Designing a minibinder against a DUF6516 family protein from Rummeliibacillus

Target sequence: MNVVQQQRISEIQRLFEENLDVFDRKNPLMVKIKAKGISKVVATLPLINHPKYSATILNISETLDDDGEITSYHYGWELSQEVEKLSKQRRHITAYGNEDHSGPPMFEKDQYHHHHIPYDPAKRQHTNVKNLETVIEILKKYIVEGKIYNQSHLF

Starting binder sequence: MNKKMVLEVFESIINEILKDEDYSKKAKKEIRKLLKEIKKELSKNSKEVSKKEVKKISKKILELQLKVSGGEDIVVVPEFRFDGL

Co-folded model of the target and the binder:
Amino acid sequence: MNVVQQQRISEIQRLFEENLDVFDRKNPLMVKIKAKGISKVVATLPLINHPKYSATILNISETLDDDGEITSYHYGWELSQEVEKLSKQRRHITAYGNEDHSGPPMFEKDQYHHHHIPYDPAKRQHTNVKNLETVIEILKKYIVEGKIYNQSHLF
Amino acid sequence: MNKKMVLEVFESIINEILKDEDYSKKAKKEIRKLLKEIKKELSKNSKEVSKKEVKKISKKILELQLKVSGGEDIVVVPEFRFDGL
Repeated sequence: MNVVQQQRISEIQRLFEENLDVFDRKNPLMVKIKAKGISKVVATLPLINHPKYSATILNISETLDDDGEITSYHYGWELSQEVEKLSKQRRHITAYGNEDHSGPPMFEKDQYHHHHIPYDPAKRQHTNVKNLETVIEILKKYIVEGKIYNQSHLF
Repeated sequence: MNKKMVLEVFESIINEILKDEDYSKKAKKEIRKLLKEIKKELSKNSKEVSKKEVKKISKKILELQLKVSGGEDIVVVPEFRFDGL
């Protein structure tokens, strides 16, 4: 685990602690944070119960360069493992990422910012959502207001 | 902090570390030995564990992961997981 991974892990922990109106601190066993290799950070953060989805999580995956800048990311809103097993619903509600899975790589990060529509990997929409803080603000609206995910929601 | 819940968190963390199949058999044995030591250290008559003791155990878990070979993943023990215990 290098210095840039340690710094990013500390920032993710701060974001959890500063957003307890979104994140569920009552279930510490659902919190997972890892440094992977020399450049990757992954985390699973539990959310306060949604009135329709019940227990959900935010899955975080970020790849860092040597300066600590995020070069690729994936932020997934998902049912908890327990809720998925009981409900037979699709685990993935929505996700935000910048990975290009088609053709030769494009070098501009902003070109591939996209919003995943559940269970249809070919259905992606361009988004201006580029960072974890914005994803947390979006999830706060769903959690606090009890909104059901709708692909027409523009973020 | 409630001893039973503190132990559950540390056990969960050790089990997450052991999911990394890249660890050698020897490394996994050392990691399992650490869990036994944690259970022994927490087996005092008191039902409560100090923050100082939690920090000490958390440091041991990190140091063992950095010492043993084979694993690629470092599982972090986030201190805030204990603040409500």

Every structure and every effect on binding described here comes from computation rather than experiment.

Trial 1. Problem: Is the D73Y, L85F variant a predicted upgrade or downgrade on the starting design, our first running best? Solution: A large downgrade. The binder's strand residue Asp73 lies against target Lys36, while its terminal Leu85 only grazes target Pro28. With aromatic rings at both positions, no reliable complex emerges. Bulk or the lost negative charge may be responsible.

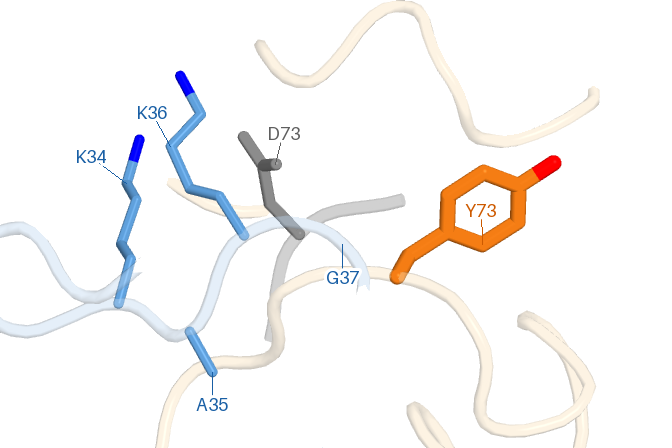
D73Y, laid onto the earlier pose, is shown by target Lys34 to Gly37, with the old side chain gray, the new one orange and target residues blue. Dashes in these pictures mark polar contacts in a single prediction; the text goes by what most predictions agree on, which may be fewer bonds.

Trial 2. Problem: Do E16A and E72N weaken or strengthen predicted binding? Solution: They weaken it greatly. Glu16, on the binder's first helix, forms salt bridges with target Lys32 and Lys34, which alanine cannot do. The binder's loop residue Glu72 bonds to target Gly37 through backbone atoms, which asparagine also has. The lost bridges are therefore the likelier cause, though the variant's placement is uncertain.

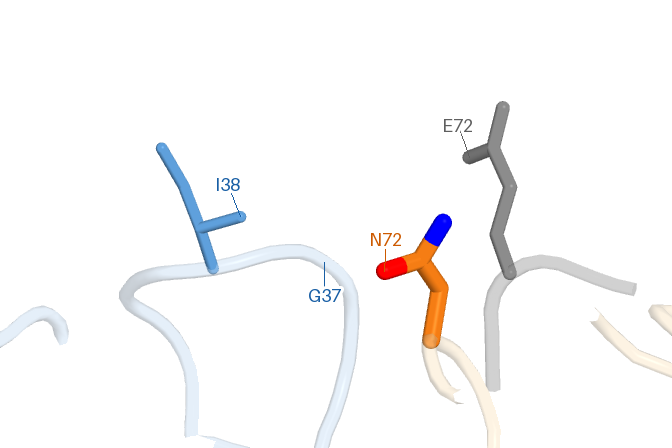
E72N is shown with target Gly37 and Ile38.

Trial 3. Problem: Does predicted binding survive E8Q and E16I intact? Solution: No, it weakens. In the binder's first helix, Gln8 loses the faint touch of Glu8 on target Leu29. Ile16 still rests on target Lys32 but forms no salt bridge. Binder Asp20 and Asp22 pick up target Lys34, and Asp22 also reaches Lys36, yet this apparently cannot offset the losses, which include binder Val9's contact with target Pro28.

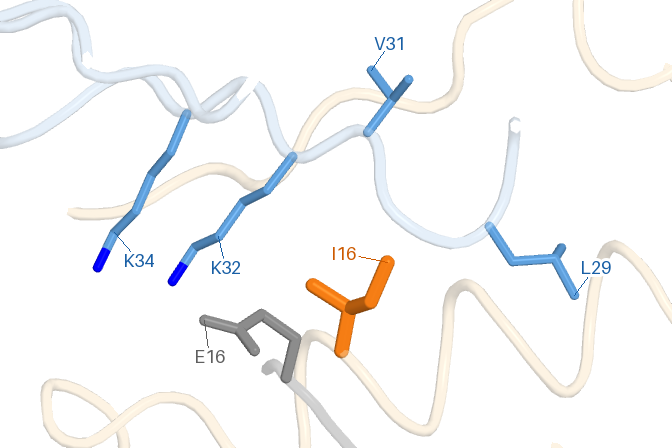
E16I is shown with target Leu29, Val31, Lys32 and Lys34.

Trial 4. Problem: Do E16R and P78V leave predicted binding unchanged? Solution: No, it falls sharply. Arginine puts a positive charge where binder Glu16 pairs with two target lysines. Valine removes the rigid ring of binder Pro78, a loop residue resting on target Val31. Either could explain why the variant finds no convincing position.

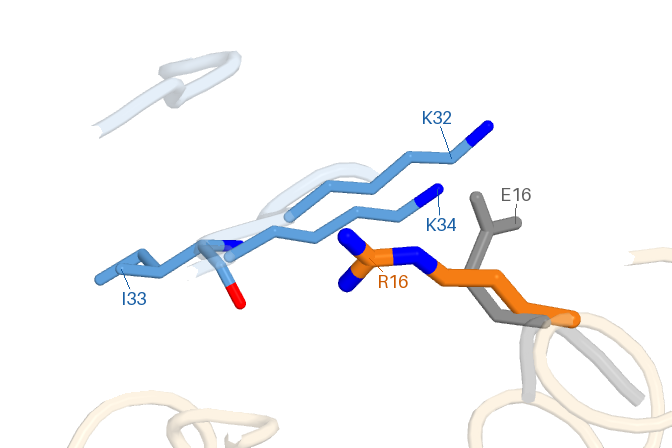
E16R, laid onto the earlier pose, is shown with target Lys32, Ile33 and Lys34.

Trial 5. Problem: Is the E16Q, V76L variant predicted to be the better binder? Solution: No, far worse, with no dependable pose. Glutamine keeps the shape of binder Glu16 but not its charge. Binder Val76, just past the strand, nestles against target Ile9 and Ile33 and shares a backbone hydrogen bond with Ile33. The longer leucine may fit poorly there, but the lost charge could suffice.

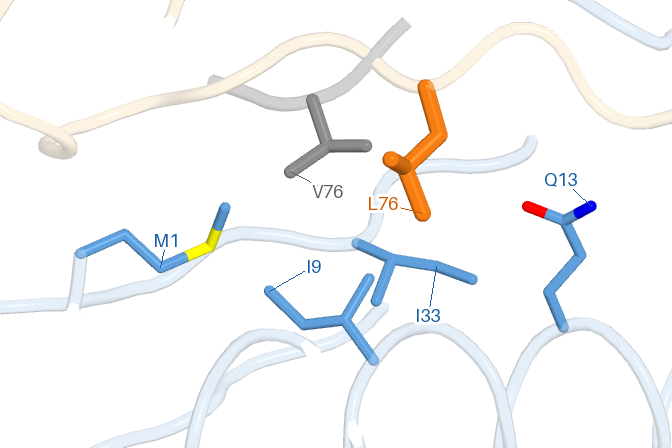
V76L is shown with target Met1, Ile9, Gln13 and Ile33.

Trial 6. Problem: Are L62T and I74K a predicted upgrade or downgrade? Solution: A steep downgrade. Leu62, in the binder's third helix, brushes target Met1. Binder Ile74 presses on that methionine while its backbone pairs with target Ala35. Both replacements reduce hydrophobic surface, and lysine adds positive charge beside a lysine-rich target strand. These are plausible causes only, since the modelled complex is unreliable.

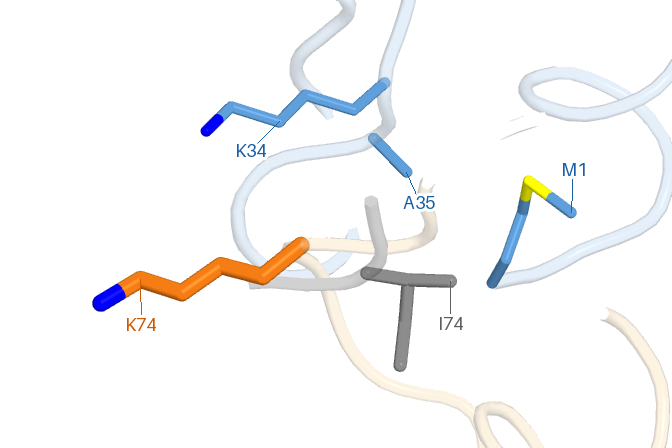
I74K is shown with target Met1, Lys34 and Ala35.

Trial 7. Problem: Do S12N and E16N strengthen or weaken predicted binding? Solution: They weaken it and leave the pose in doubt. Ser12, on the binder's first helix, hardly reaches target Leu29, whereas Glu16 holds two salt bridges that neutral asparagine cannot replace. Every Glu16 replacement so far loses, which suggests that its charge matters, although each comes with a second change.

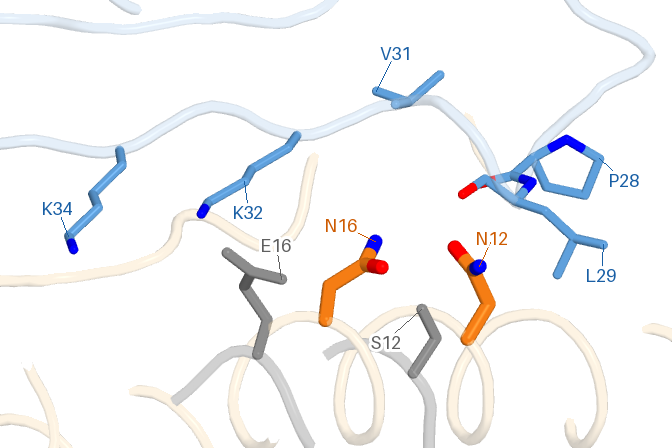
E16N and S12N are shown with target Pro28, Leu29, Val31, Lys32 and Lys34.

Trial 8. Problem: Does predicted binding come through P78L and L85T intact? Solution: No, it drops a long way, and no clear pose remains. Binder Leu85 has little contact to lose, so suspicion falls on Pro78. Leucine is hydrophobic enough for target Val31, but proline may also hold the binder's loop in the shape needed to meet it.

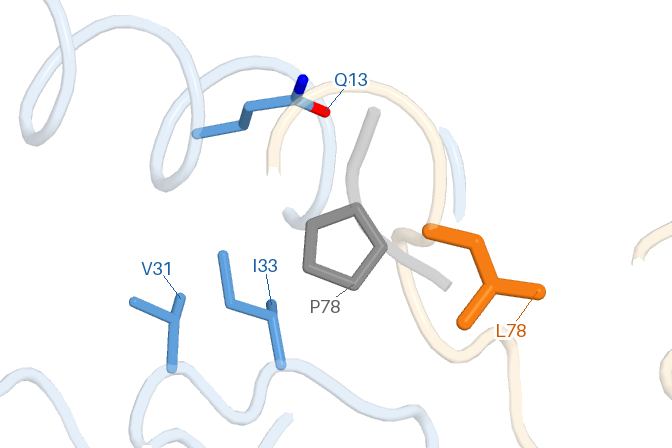
P78L is shown with target Gln13, Val31 and Ile33.

Trial 9. Problem: Is predicted binding unchanged by E8A and V75E? Solution: No, it goes up. Binder Ala8 settles against target Leu29, which Glu8 only skims. On the binder's strand, Glu75 keeps Val75's contact with target Lys34 and adds a salt bridge, while Glu16 lets go of that lysine. Binder Phe80 trades target Glu17 for Ile33, and binder Phe82 gains target Phe16 and Arg25. Both replacements suit their neighbours chemically, so neither gets sole credit, and the variant becomes the running best.

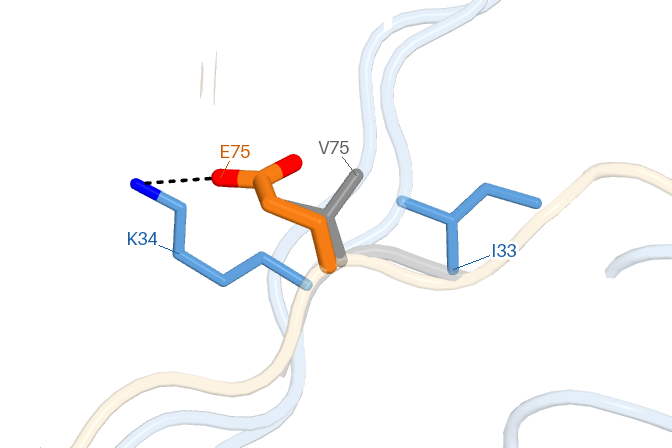
V75E is shown with target Ile33 and Lys34.

Trial 10. Problem: Is the L62Q, D73H variant predicted to bind better? Solution: No, much worse. In the running best, binder Leu62 lies on target Met1, and binder Asp73 against target Lys34 and Lys36. Glutamine makes the first contact polar, and histidine, like tyrosine earlier, brings a ring to the second. Without a trustworthy pose, the cause stays open.

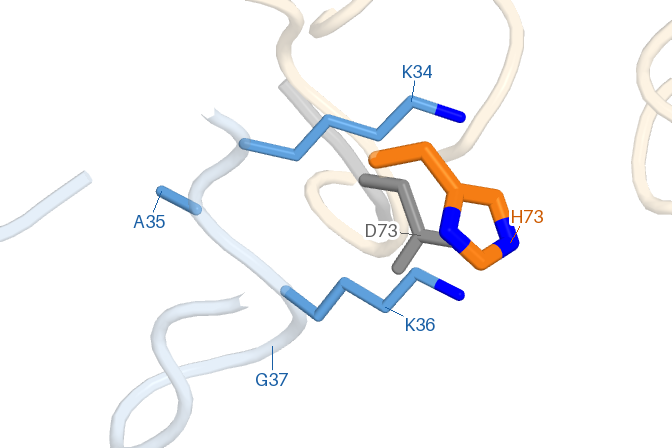
D73H is shown with target Lys34, Ala35, Lys36 and Gly37.

Trial 11. Problem: Is the E72K, G84D variant a predicted upgrade or downgrade? Solution: Neither; a sideways move. Binder Glu72 only skirts target Ala35 and Gly37 in this comparison, and Lys72 still brushes Ala35. Near the binder's end, Asp84 forms a salt bridge with target Arg25 where glycine has no lasting contact. However, binder Phe82 leaves target Phe16 and Asn27, and binder Asp83 loses a backbone bond to Arg25. Gains and losses may cancel, and neither replacement is kept.

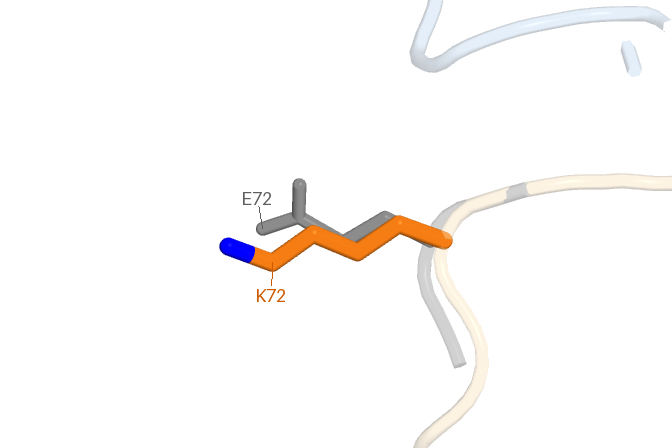
E72K is shown with no target residue near enough to draw.

Trial 12. Problem: Does R81V weaken or strengthen predicted binding? Solution: It strengthens it. Arg81, in the binder's last helix, makes only glancing contact with target Glu17 and Arg25. Val81 instead sits on target Pro28 and Val31, a nonpolar patch that probably prefers a compact hydrophobic partner. Binder Phe80 regains target Glu17, and binder Asp73 bonds to the backbone of target Gly37. This lone replacement wins even though binder Met5, Glu79 and Phe82 lose contacts, and it joins the running best.

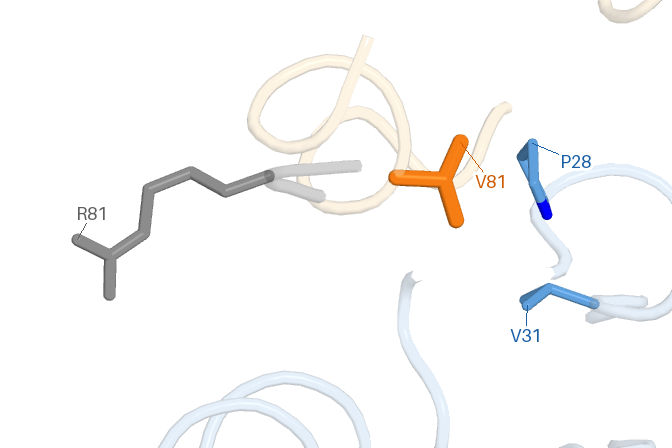
R81V is shown with target Pro28 and Val31, the old binder laid onto the new pose.

Trial 13. Problem: Does predicted binding survive V9K and E72H intact? Solution: No, it weakens. On the binder's first helix, Lys9 keeps Val9's contacts with target Pro28 and Leu29 and adds hydrogen bonds to the backbone of target Pro28 and Val31. Binder Leu85 also gains Pro28, but His72 loses the backbone bond to target Gly37. That loss, or the cost of partly burying a charge, may outweigh the additions.

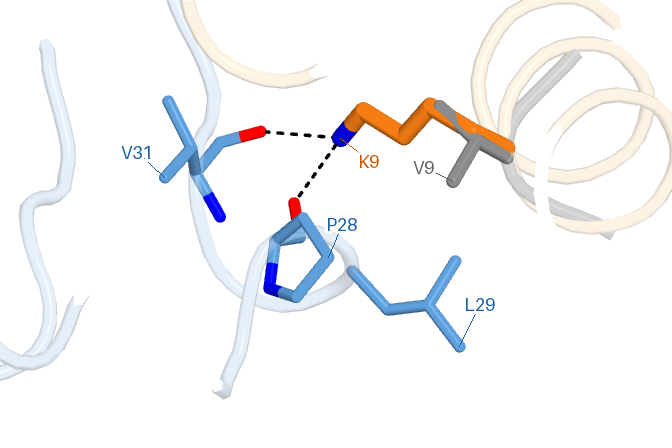
V9K is shown with target Pro28, Leu29 and Val31.

Trial 14. Problem: Do A8S and E75P leave predicted binding unchanged? Solution: No, it goes far down, with no credible pose. Serine makes a light contact between binder Ala8 and target Leu29 more polar. Proline removes binder Glu75's salt bridge with target Lys34 and may distort the strand between the backbone bonds of binder Ile74 and Val76, making it the stronger suspect.

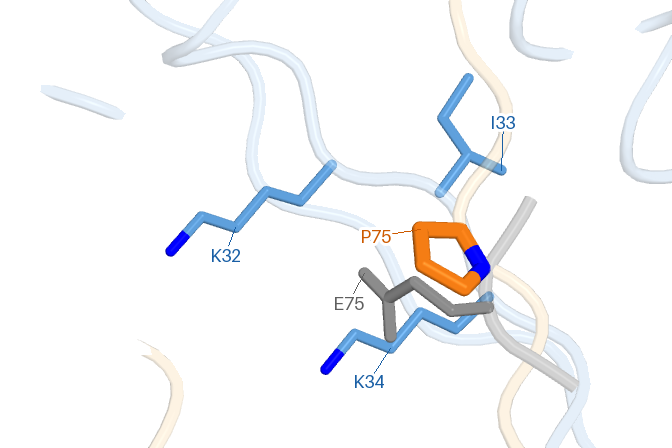
E75P is shown with target Lys32, Ile33 and Lys34.

Trial 15. Problem: Is the E72W, P78K variant predicted to be the better binder? Solution: No, far worse, and its placement is uncertain. Bulky tryptophan may disturb binder Glu72's backbone bond to target Gly37, while lysine puts a flexible, charged chain where binder Pro78 meets target Val31. Valine, leucine and lysine at 78 all accompany large losses, which points to the proline without isolating it.

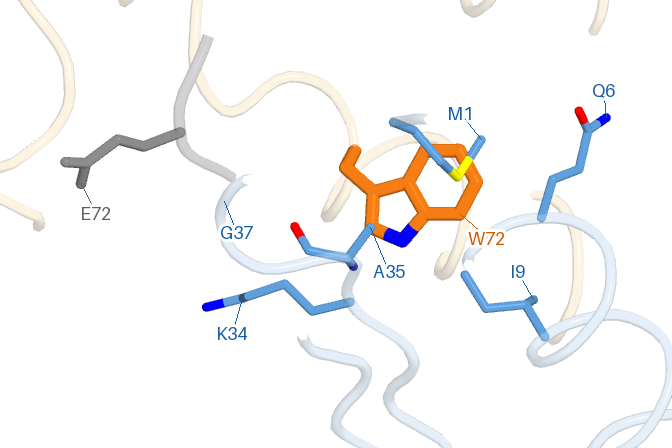
E72W, laid onto the earlier pose, is shown with target Met1, Gln6, Ile9, Lys34, Ala35 and Gly37.

Trial 16. Problem: Are I13V and D73S a predicted upgrade or downgrade? Solution: An upgrade, and both are kept. Binder position 13, in the first helix, has no stable target contact before or after. Ser73 only grazes target Lys34 and Ala35, giving up Asp73's contacts with Lys36 and Gly37. Binder Asp20 gains a salt bridge with target Lys34, Ala8 firms up on target Leu29, and Val76 takes over target Met1 from Ile74, while Val9 leaves target Pro28. The replaced residues' own contacts do not explain the gain, though position 73 evidently needs no charge.

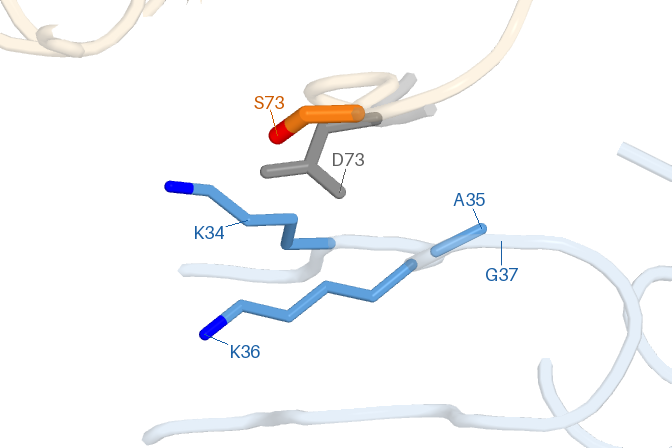
D73S is shown with target Lys34, Ala35, Lys36 and Gly37.

The overall best design carries E8A, I13V, D73S, V75E and R81V. It has a confidently modelled interface and is predicted to bind far better than the start.

Final binder sequence: MNKKMVLAVFESVINEILKDEDYSKKAKKEIRKLLKEIKKELSKNSKEVSKKEVKKISKKILELQLKVSGGESIEVVPEFVFDGL

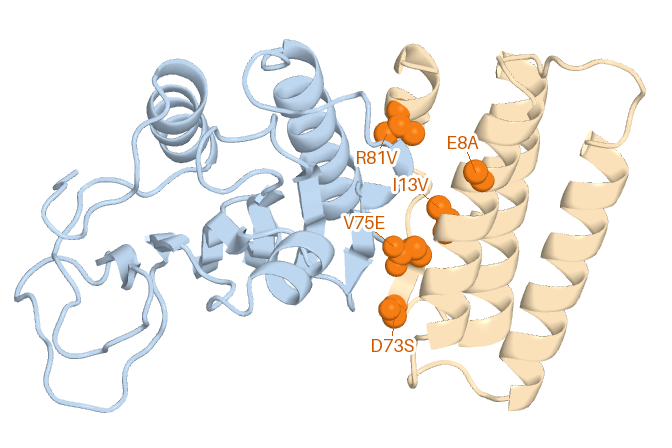
The final complex is shown with the target pale blue, the binder pale orange and the changed side chains as orange spheres.

The predictions favor a binder that runs along the target's strand, with backbone hydrogen bonds from binder positions 72, 74 and 76 to target Gly37, Ala35 and Ile33. They favor acidic side chains facing that strand's lysines: binder Glu16 for Lys32, and Glu75 and Asp20 for Lys34.

They also favor compact nonpolar residues elsewhere: binder Ala8 and Val9 on target Leu29, Val76 on Met1, Ile9 and Ile33, Pro78 on Val31, and Val81 on Pro28 and Val31. The ring of binder Phe80 spans target Gln13, Phe16, Glu17, Val31 and Ile33.

Judging from paired replacements, and so less surely, the predictions disfavor removing the charge at binder position 16, replacing Pro78, putting proline in the strand, rings at 72 or 73, and polar or charged residues at 9, 62 or 74. Binder Asp83 remains close to target Glu17, a possible repulsion that is untested.